The starting design was an antibody Fv with no reliably predicted way of sitting on its target, a MarR family transcriptional regulator from Halobacteria. All structures and binding outcomes here were computed, and none was measured. Residues are numbered sequentially along each chain, not by an antibody convention.

Target sequence: MPNSRRPIAPAEKNVLDHLEAYLEEPGDTDPLTREMAITYLAEQEIRPADARDIIEQLLLKGYLYEVGDEIRIPPRS

Starting design: VH: EVQLVQSGAEVKKPGASVKVSCKASGYSDTDNIFHWVRQAPGQGLEWIGGILPVEGIAVYRRKFQGRVTMTADTSTSTVYMELSSLRSEDTAVYYCARRKKGHNSFVWGQGTLVTVSS VL: DVQVTQSPSSLSASVGDRVTITCRSSQSIKSKYGRNLLSWYLHKPGKAPQLLIYEGSKQASGVPDRFSGSGSGTDFTLTISSLQPEDFATYYCMQNYRGRFTFGQGTKVEIK

Predicted starting complex, target first:
């Protein structure tokens, strides 16, 4: 991603790190929807309301993107 | 400390539906996922899915998709699992479980026996 | 999904014996933060599963010291150092990597 992306807070980085860990194994997992991400993050003790807001911020800032209802992480550079 | 109390045993015929309840007591916490797991006679434990009551979001294991519905009533701290189109293979003890806050461990309900027989 | 395989599927033992049960996952279940997302449960018919070990090696509250867990990543072991009469049960490993649960097929420990 270009270095012009808006910086993210520590809590947003924590969520991004969890979602990166979830997505490390393509092909053998269900697609990651916002709903699945919220339930996965709840298991990581991230409050659902906070997870929803943080996912939205990561999408707005370009750290995540959606294809249909599936969340993905852009390739670096 | 949360405790999970499930509804009583059920006997059903093939093709019917069953709805099992799981009431959380001790304190009200709707931010955690309640999982449903079953064990058929002579079989291992099998995860069915889970529900996040505060959001009303449920995630189901693919093999149960289309036959299972999970709902929550946050006012009574109760979650429900409904399984439809019952077969004899659905005879099992059904458990609800919820993660303990700050732990990678779970609180389990006492289990609900569902028997499907003609 | 990550699959976990237990060995053996059953065993016979006497009171006082040392018992080991293994669990192997199809891929590493070590979280990004270094936690092994594997638990061991004891299960008796008509009762809820009882947690023995969590995060691969940590004893649950109230569990006797004879139960220990070891291993990391893909290979995990439950050890009962001196089997007691109340330990005859079925034992399960369970992984919850990526928020999805998978149980081993179970190991039935029977009295010899």
């Amino acid at each position: 991603m270009p270095n012009s992306r808006r910086p993210i807070a520590p809590a947003e980085k924590n969520v991004l790190d969890h979602l990166e860990a979830y997505l490390e194994e393509p092909g053998d997992t269900d697609p990651l929807t916002r709903e699945m991400a919220i339930t996965y993050l709840a298991e990581q003790e991230i409050r659902p309301a906070d997870a929803r807001d943080i996912i939205e911020q990561l999408l707005l800032k370009g750290y995540l993107y959606e294809v249909g209802d599936e969340i993905r992480i852009p390739p670096r550079s | 400390e949360v405790q999970l109390v499930q509804s009583g045993a059920e006997v059903k015929k093939p093709g019917a539906s069953v709805k099992v309840s799981c009431k959380a007591s001790g304190y009200s916490d709707t931010d955690n996922i309640f999982h449903w797991v079953r064990q058929a006679p002579g079989q291992g434990l099998e995860w069915i899915g889970g529900i996040l009551p505060v959001e009303g979001i449920a995630v189901y294991r693919r093999k149960f998709q289309g036959r299972v519905t999970m709902t929550a009533d946050t006012s009574t701290s109760t979650v429900y699992m409904e399984l439809s189109s019952l077969r004899s293979e659905d005879t099992a003890v059904y458990y609800c479980a919820r993660r303990k806050k700050g732990h990678n461990s779970f609180v389990w309900g006492q289990g609900t026996l569902v028997t499907v027989s003609s | 999904d990550v699959q976990v395989t237990q060995s053996p599927s059953s065993l016979s033992a006497s009171v006082g014996d040392r018992v080991t049960i293994t669990c192997r996952s199809s891929q590493s279940i070590k979280s990004k933060y270094g936690r092994n997302l594997l638990s061991w449960y004891l299960h008796k018919p008509g009762k809820a599963p009882q947690l023995l070990i969590y995060e691969g090696s940590k004893q649950a509250s109230g569990v006797p010291d004879r139960f220990s867990g070891s291993g990391s990543g893909t290979d995990f072991t439950l050890t009962i150092s001196s089997l007691q009469p109340e330990d005859f049960a079925t034992y399960y490993c369970m992984q919850n990597y990526r928020g999805r649960f998978t149980f081993g097929q179970g190991t039935k420990v029977e009295i010899k």

The first variant, heavy-chain L52E+I57W, scored below the starting design. Both swaps lay in CDR-H2, where they replaced aliphatic side chains with an acid and a bulky aromatic. Neither design settled into a trustworthy pose, so there were no contacts to explain the drop, and the swaps were discarded.

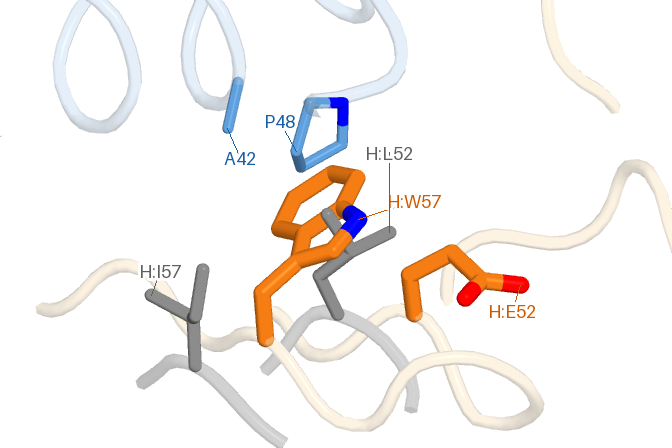
Heavy-chain L52E+I57W near target Ala42 and Pro48, with the old binder laid onto the new pose, old side chains in gray, new ones in orange and target residues in blue. Dashes in these pictures mark polar contacts in a single prediction; the text follows the consensus of the predictions, so the two can differ.

Heavy-chain I33V+I57F was predicted to boost binding greatly over the start. The antibody now took up a definite position. In CDR-H1, Val33 rested against target Glu43, while in CDR-H2, Phe57 lay against Glu35 and Ile38 of the same target helix. A phenyl ring can cover both a hydrophobic side chain and the carbon stem of a glutamate, though this variant alone could not divide the credit between the swaps. It became the best design so far.

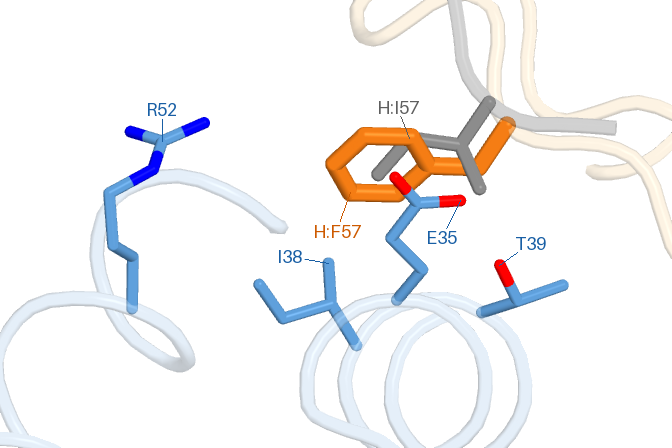
Heavy-chain I57F beside target Glu35, Ile38, Thr39 and Arg52.

With heavy-chain V33H, predicted affinity fell steeply. Valine had fitted against target Glu43, but with histidine the antibody could no longer be placed with confidence. The larger, more polar ring may have been too much for a tight space, and valine stayed.

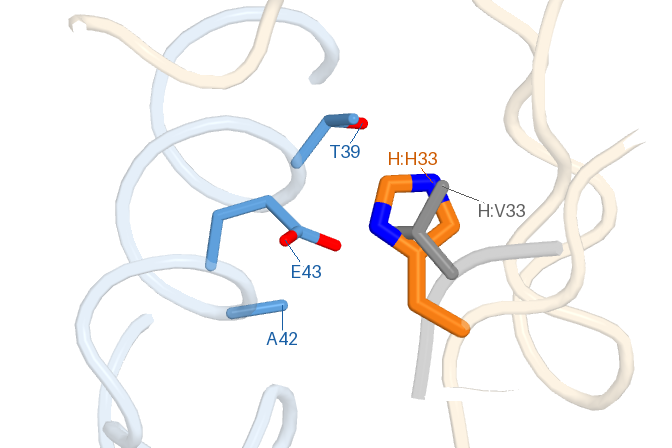
Heavy-chain V33H with target Thr39, Ala42 and Glu43.

Computed binding went up with heavy-chain K101T + light-chain K32I. In CDR-H3, threonine only grazed target Glu45, as lysine had. In CDR-L1, isoleucine kept the lysine's contact with target Asp17 and added one with target His18, which also gained a hydrogen bond from light-chain Tyr33. The new contacts suggested a closer fit of the light-chain loop against that helix, although neither swap was tested alone. Both were carried forward.

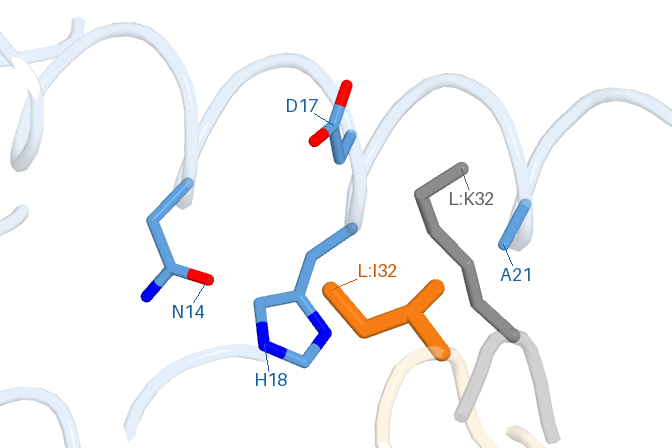
Light-chain K32I alongside target Asn14, Asp17, His18 and Ala21.

Heavy-chain D31G+R99D scored far below the best design so far. Asp31 in CDR-H1 had leaned on target Pro48. Arg99 in CDR-H3 had formed salt bridges with target Glu43 and Glu45 and a hydrogen bond to the Glu43 backbone. After the swaps, no dependable pose remained. An aspartate facing those glutamates would probably be repelled, though losing the side chain at heavy-chain position 31 may also have mattered. Neither swap was kept.

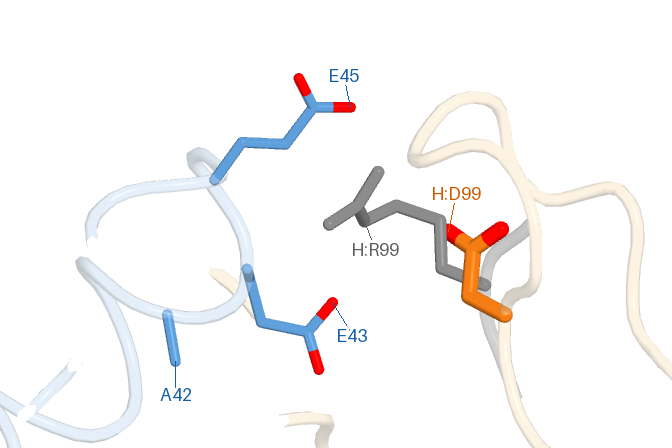
Heavy-chain R99D near target Ala42, Glu43 and Glu45.

Heavy-chain F57T + light-chain I32V was predicted to diminish binding sharply. The threonine still met target Glu35 but no longer reached Ile38, and the valine touched target His18 and Ala21 instead of Asp17 and His18. Heavy-chain Val59 left target Thr39, heavy-chain Arg99 lost its bond to the target Glu43 backbone, and light-chain Gln27 left target Glu25. New contacts from heavy-chain Glu55 to target Ile38 and heavy-chain Arg62 to target Asp28 apparently did not compensate, and the pair was dropped.

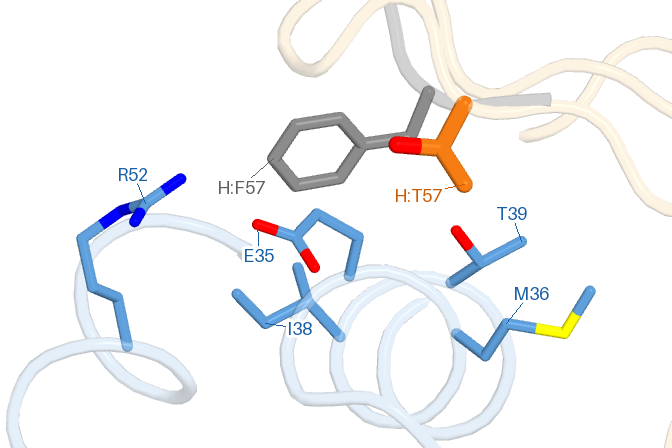
Heavy-chain F57T among target Glu35, Met36, Ile38, Thr39 and Arg52.

Predicted affinity fell a long way with heavy-chain F57P alone. Proline held on to target Glu35 but gave up Ile38, which heavy-chain Glu55 touched instead. Heavy-chain Val59 again parted from target Thr39, and light-chain Gln27 from target Glu25. Proline offers less surface than phenylalanine and restricts the backbone, either of which could have unsettled the fit. Phenylalanine remained.

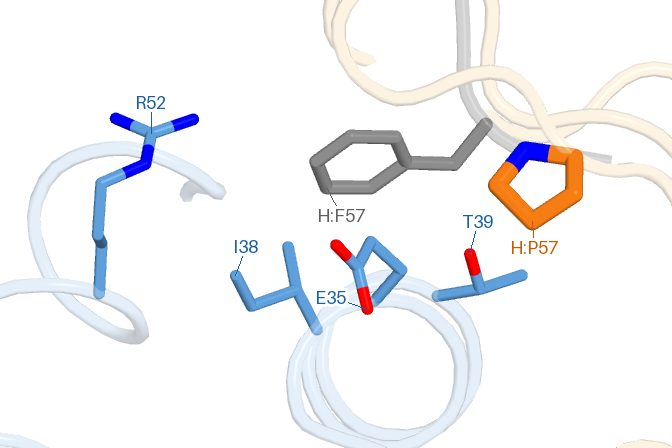
Heavy-chain F57P with target Glu35, Ile38, Thr39 and Arg52.

Heavy-chain T101L+G102H left computed binding about level. In CDR-H3, Leu101 made no lasting contact where threonine had brushed target Glu45. Gly102 had hydrogen-bonded to that glutamate through its backbone, whereas His102 merely skimmed it. Heavy-chain Arg99 gained packing against target Glu43, perhaps offsetting the loss. The best design so far was unchanged.

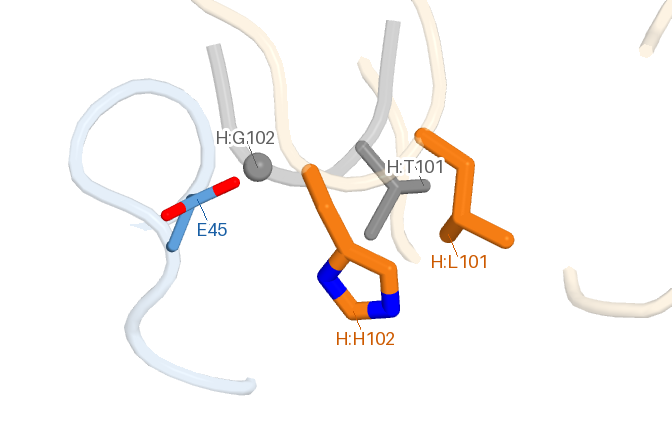
Heavy-chain T101L+G102H beside target Glu45.

Heavy-chain F57I, a return to the starting residue, sent computed binding far down. Isoleucine touched target Glu35 and Ile38 just as phenylalanine had, and the only loss was between heavy-chain Leu52 and target Thr39. The contacts hardly explained so large a fall. This lone swap, which was rejected, did show that Phe57 mattered in its own right, and it suggested that a flat ring supplied a fit that hydrophobicity alone could not.

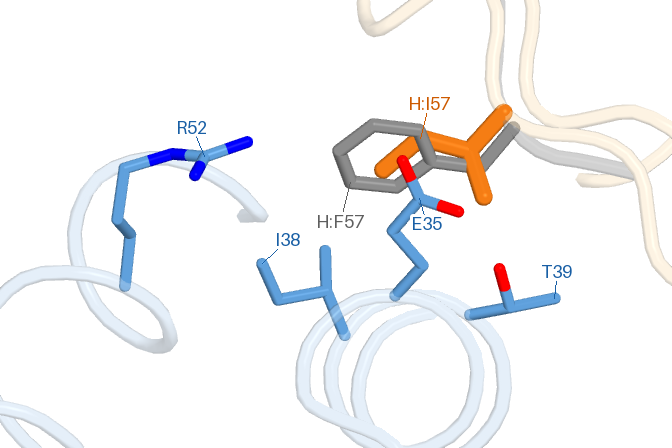
Heavy-chain F57I next to target Glu35, Ile38, Thr39 and Arg52.

Heavy-chain F57N+H103Y scored below the best design so far. The asparagine lost target Ile38 but stayed against Glu35, hydrogen-bonding to its backbone and to target Thr39. In CDR-H3, Tyr103 made a backbone hydrogen bond to target Glu45, which histidine had scarcely reached. Heavy-chain Glu55 picked up target Ile38, while heavy-chain Val59, heavy-chain Arg62 and light-chain Gln27 lost target Thr39, Asp30 and Glu25, respectively. The new hydrogen bonds from either swap may have cushioned the loss of the ring, but the variant was set aside.

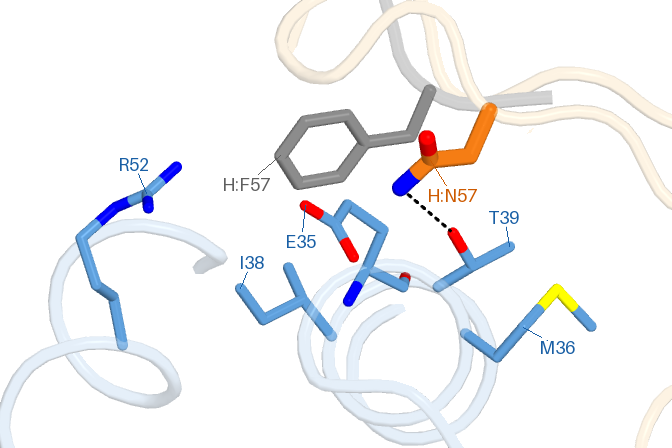
Heavy-chain F57N among target Glu35, Met36, Ile38, Thr39 and Arg52.

With heavy-chain F57Y, predicted affinity held roughly steady. Tyrosine preserved the packing against target Glu35 and Ile38 and added a hydrogen bond to target Arg52. This supported the idea that a six-membered aromatic ring suited the site. The extra bond brought no clear benefit, possibly because the hydroxyl had to give up water to form it. Phenylalanine was retained.

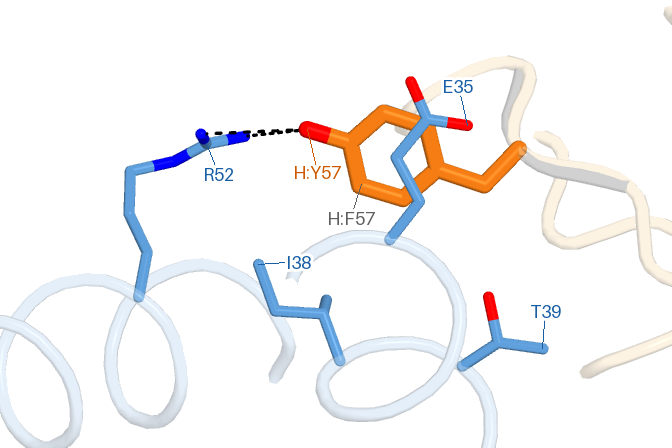
Heavy-chain F57Y near target Glu35, Ile38, Thr39 and Arg52.

Heavy-chain F57I+R99K was predicted to diminish binding greatly. Isoleucine again touched target Glu35 and Ile38 while heavy-chain Leu52 lost target Thr39. Lysine kept the salt bridge to target Glu45 but none of arginine's bonds to target Glu43, consistent with an amine spanning fewer partners than a broad guanidinium group. Because F57I had caused a large fall by itself, the cost of R99K could not be separated. Both were discarded.

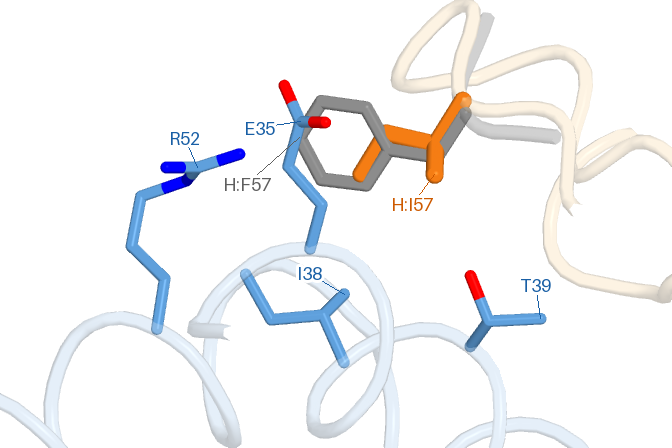
Heavy-chain F57I, from the F57I+R99K variant, with target Glu35, Ile38, Thr39 and Arg52.

Predicted affinity rose with heavy-chain E55I. This CDR-H2 position traded a salt bridge with target Arg52 for packing against target Glu35 and Ile38. Heavy-chain Phe57 shifted from target Ile38 onto Met36 and Thr39, heavy-chain Val59 left Thr39, and heavy-chain Arg62 switched its salt bridge from target Asp30 to Asp28. Covering the helix with nonpolar surface, and removing a negative charge near target Glu35, plausibly outweighed the lost ion pair. This became the best design so far.

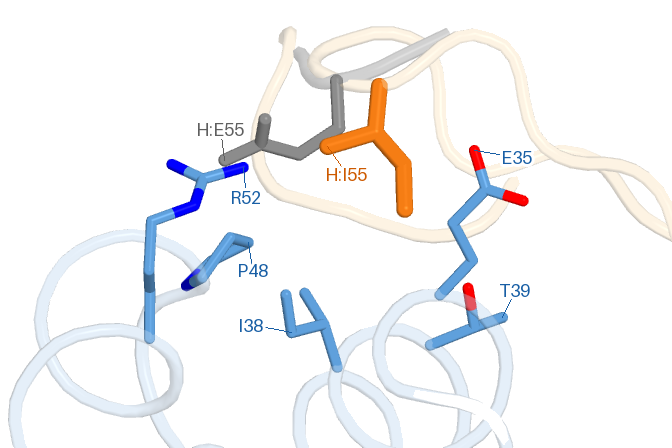
Heavy-chain E55I with target Glu35, Ile38, Thr39, Pro48 and Arg52.

Computed binding went down sharply with heavy-chain L52F. Phenylalanine met the same target residues as leucine: Ile38, Thr39, Ala42 and Pro48. However, heavy-chain Val54 lost target Pro48, and light-chain Arg98 lost its hydrogen bond to the target Ala21 backbone. The ring may have overfilled a space that leucine already fitted, nudging other parts of the interface apart. Leucine stayed.

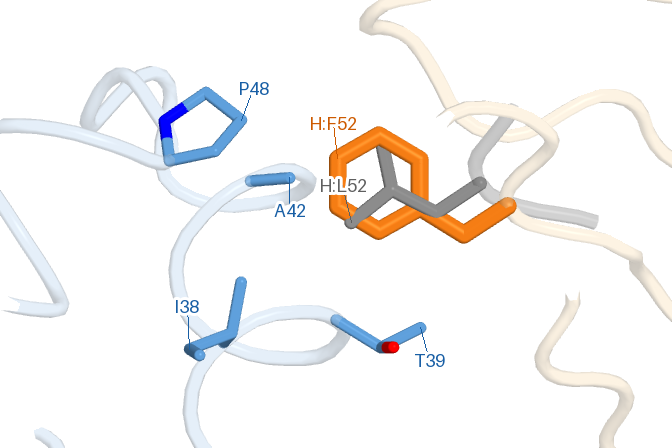
Heavy-chain L52F against target Ile38, Thr39, Ala42 and Pro48.

Heavy-chain F34I+V54A+F106Y + light-chain R35K scored above the best design so far. In CDR-H3, Tyr106 hydrogen-bonded to target Glu43, which phenylalanine, lacking a hydroxyl, had only brushed. Heavy-chain Ala54 kept valine's contact with target Pro48. Heavy-chain position 34 in CDR-H1 and light-chain position 35 in CDR-L1 had no persistent target contact before or after. Heavy-chain Arg99 lost a salt bridge with target Glu43 and gained one with Glu45, and heavy-chain Arg62 lost its bridge to target Asp28. The tyrosine's bond was a plausible contributor, but no swap was isolated, and all were kept.

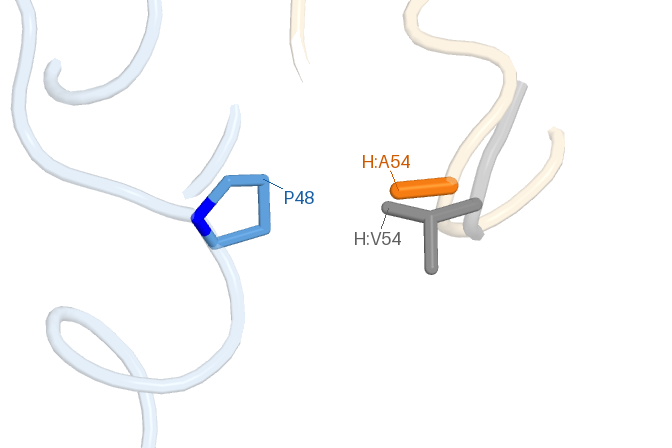
Heavy-chain V54A beside target Pro48.

That variant was the best overall, with a confidently modelled interface and predicted binding far above the start. It carried heavy-chain I33V+F34I+V54A+E55I+I57F+K101T+F106Y and light-chain K32I+R35K.

Final design: VH: EVQLVQSGAEVKKPGASVKVSCKASGYSDTDNVIHWVRQAPGQGLEWIGGILPAIGFAVYRRKFQGRVTMTADTSTSTVYMELSSLRSEDTAVYYCARRKTGHNSYVWGQGTLVTVSS VL: DVQVTQSPSSLSASVGDRVTITCRSSQSIKSIYGKNLLSWYLHKPGKAPQLLIYEGSKQASGVPDRFSGSGSGTDFTLTISSLQPEDFATYYCMQNYRGRFTFGQGTKVEIK

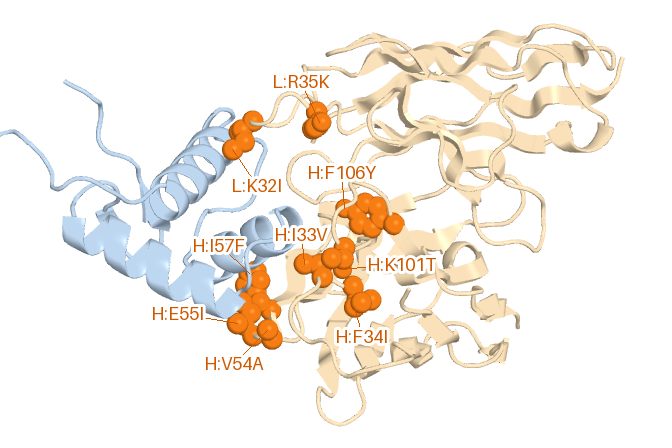
The whole final complex, with the target in pale blue, the binder in pale orange and the side chains that differ from the start as orange spheres.

Against this target, the predictions favored a closely fitted hydrophobic CDR-H2 over target Glu35, Met36, Ile38, Thr39, Ala42 and Pro48. That meant leucine at heavy-chain position 52, isoleucine rather than glutamate at 55, and phenylalanine or tyrosine at 57, with a compact valine nearby at 33.

Around that patch, the favored design met the target's acids with positive charges and hydrogen-bond donors. Heavy-chain His35, Arg99, Tyr106 and the Gly102 backbone engaged target Glu43 and Glu45, while light-chain Arg98 and Arg100 paired with target Glu25 and Asp30. Heavy-chain Asp31 paired with target Arg47, and light-chain Ile32 and Tyr33 covered the helix around target His18. Support for these came from modelled contacts and combined swaps rather than individual tests.

The predictions argued against extra bulk at heavy-chain positions 33 and 52, against losing the aromatic ring at 57 and, less certainly, against replacing arginine at 99, especially with an acid.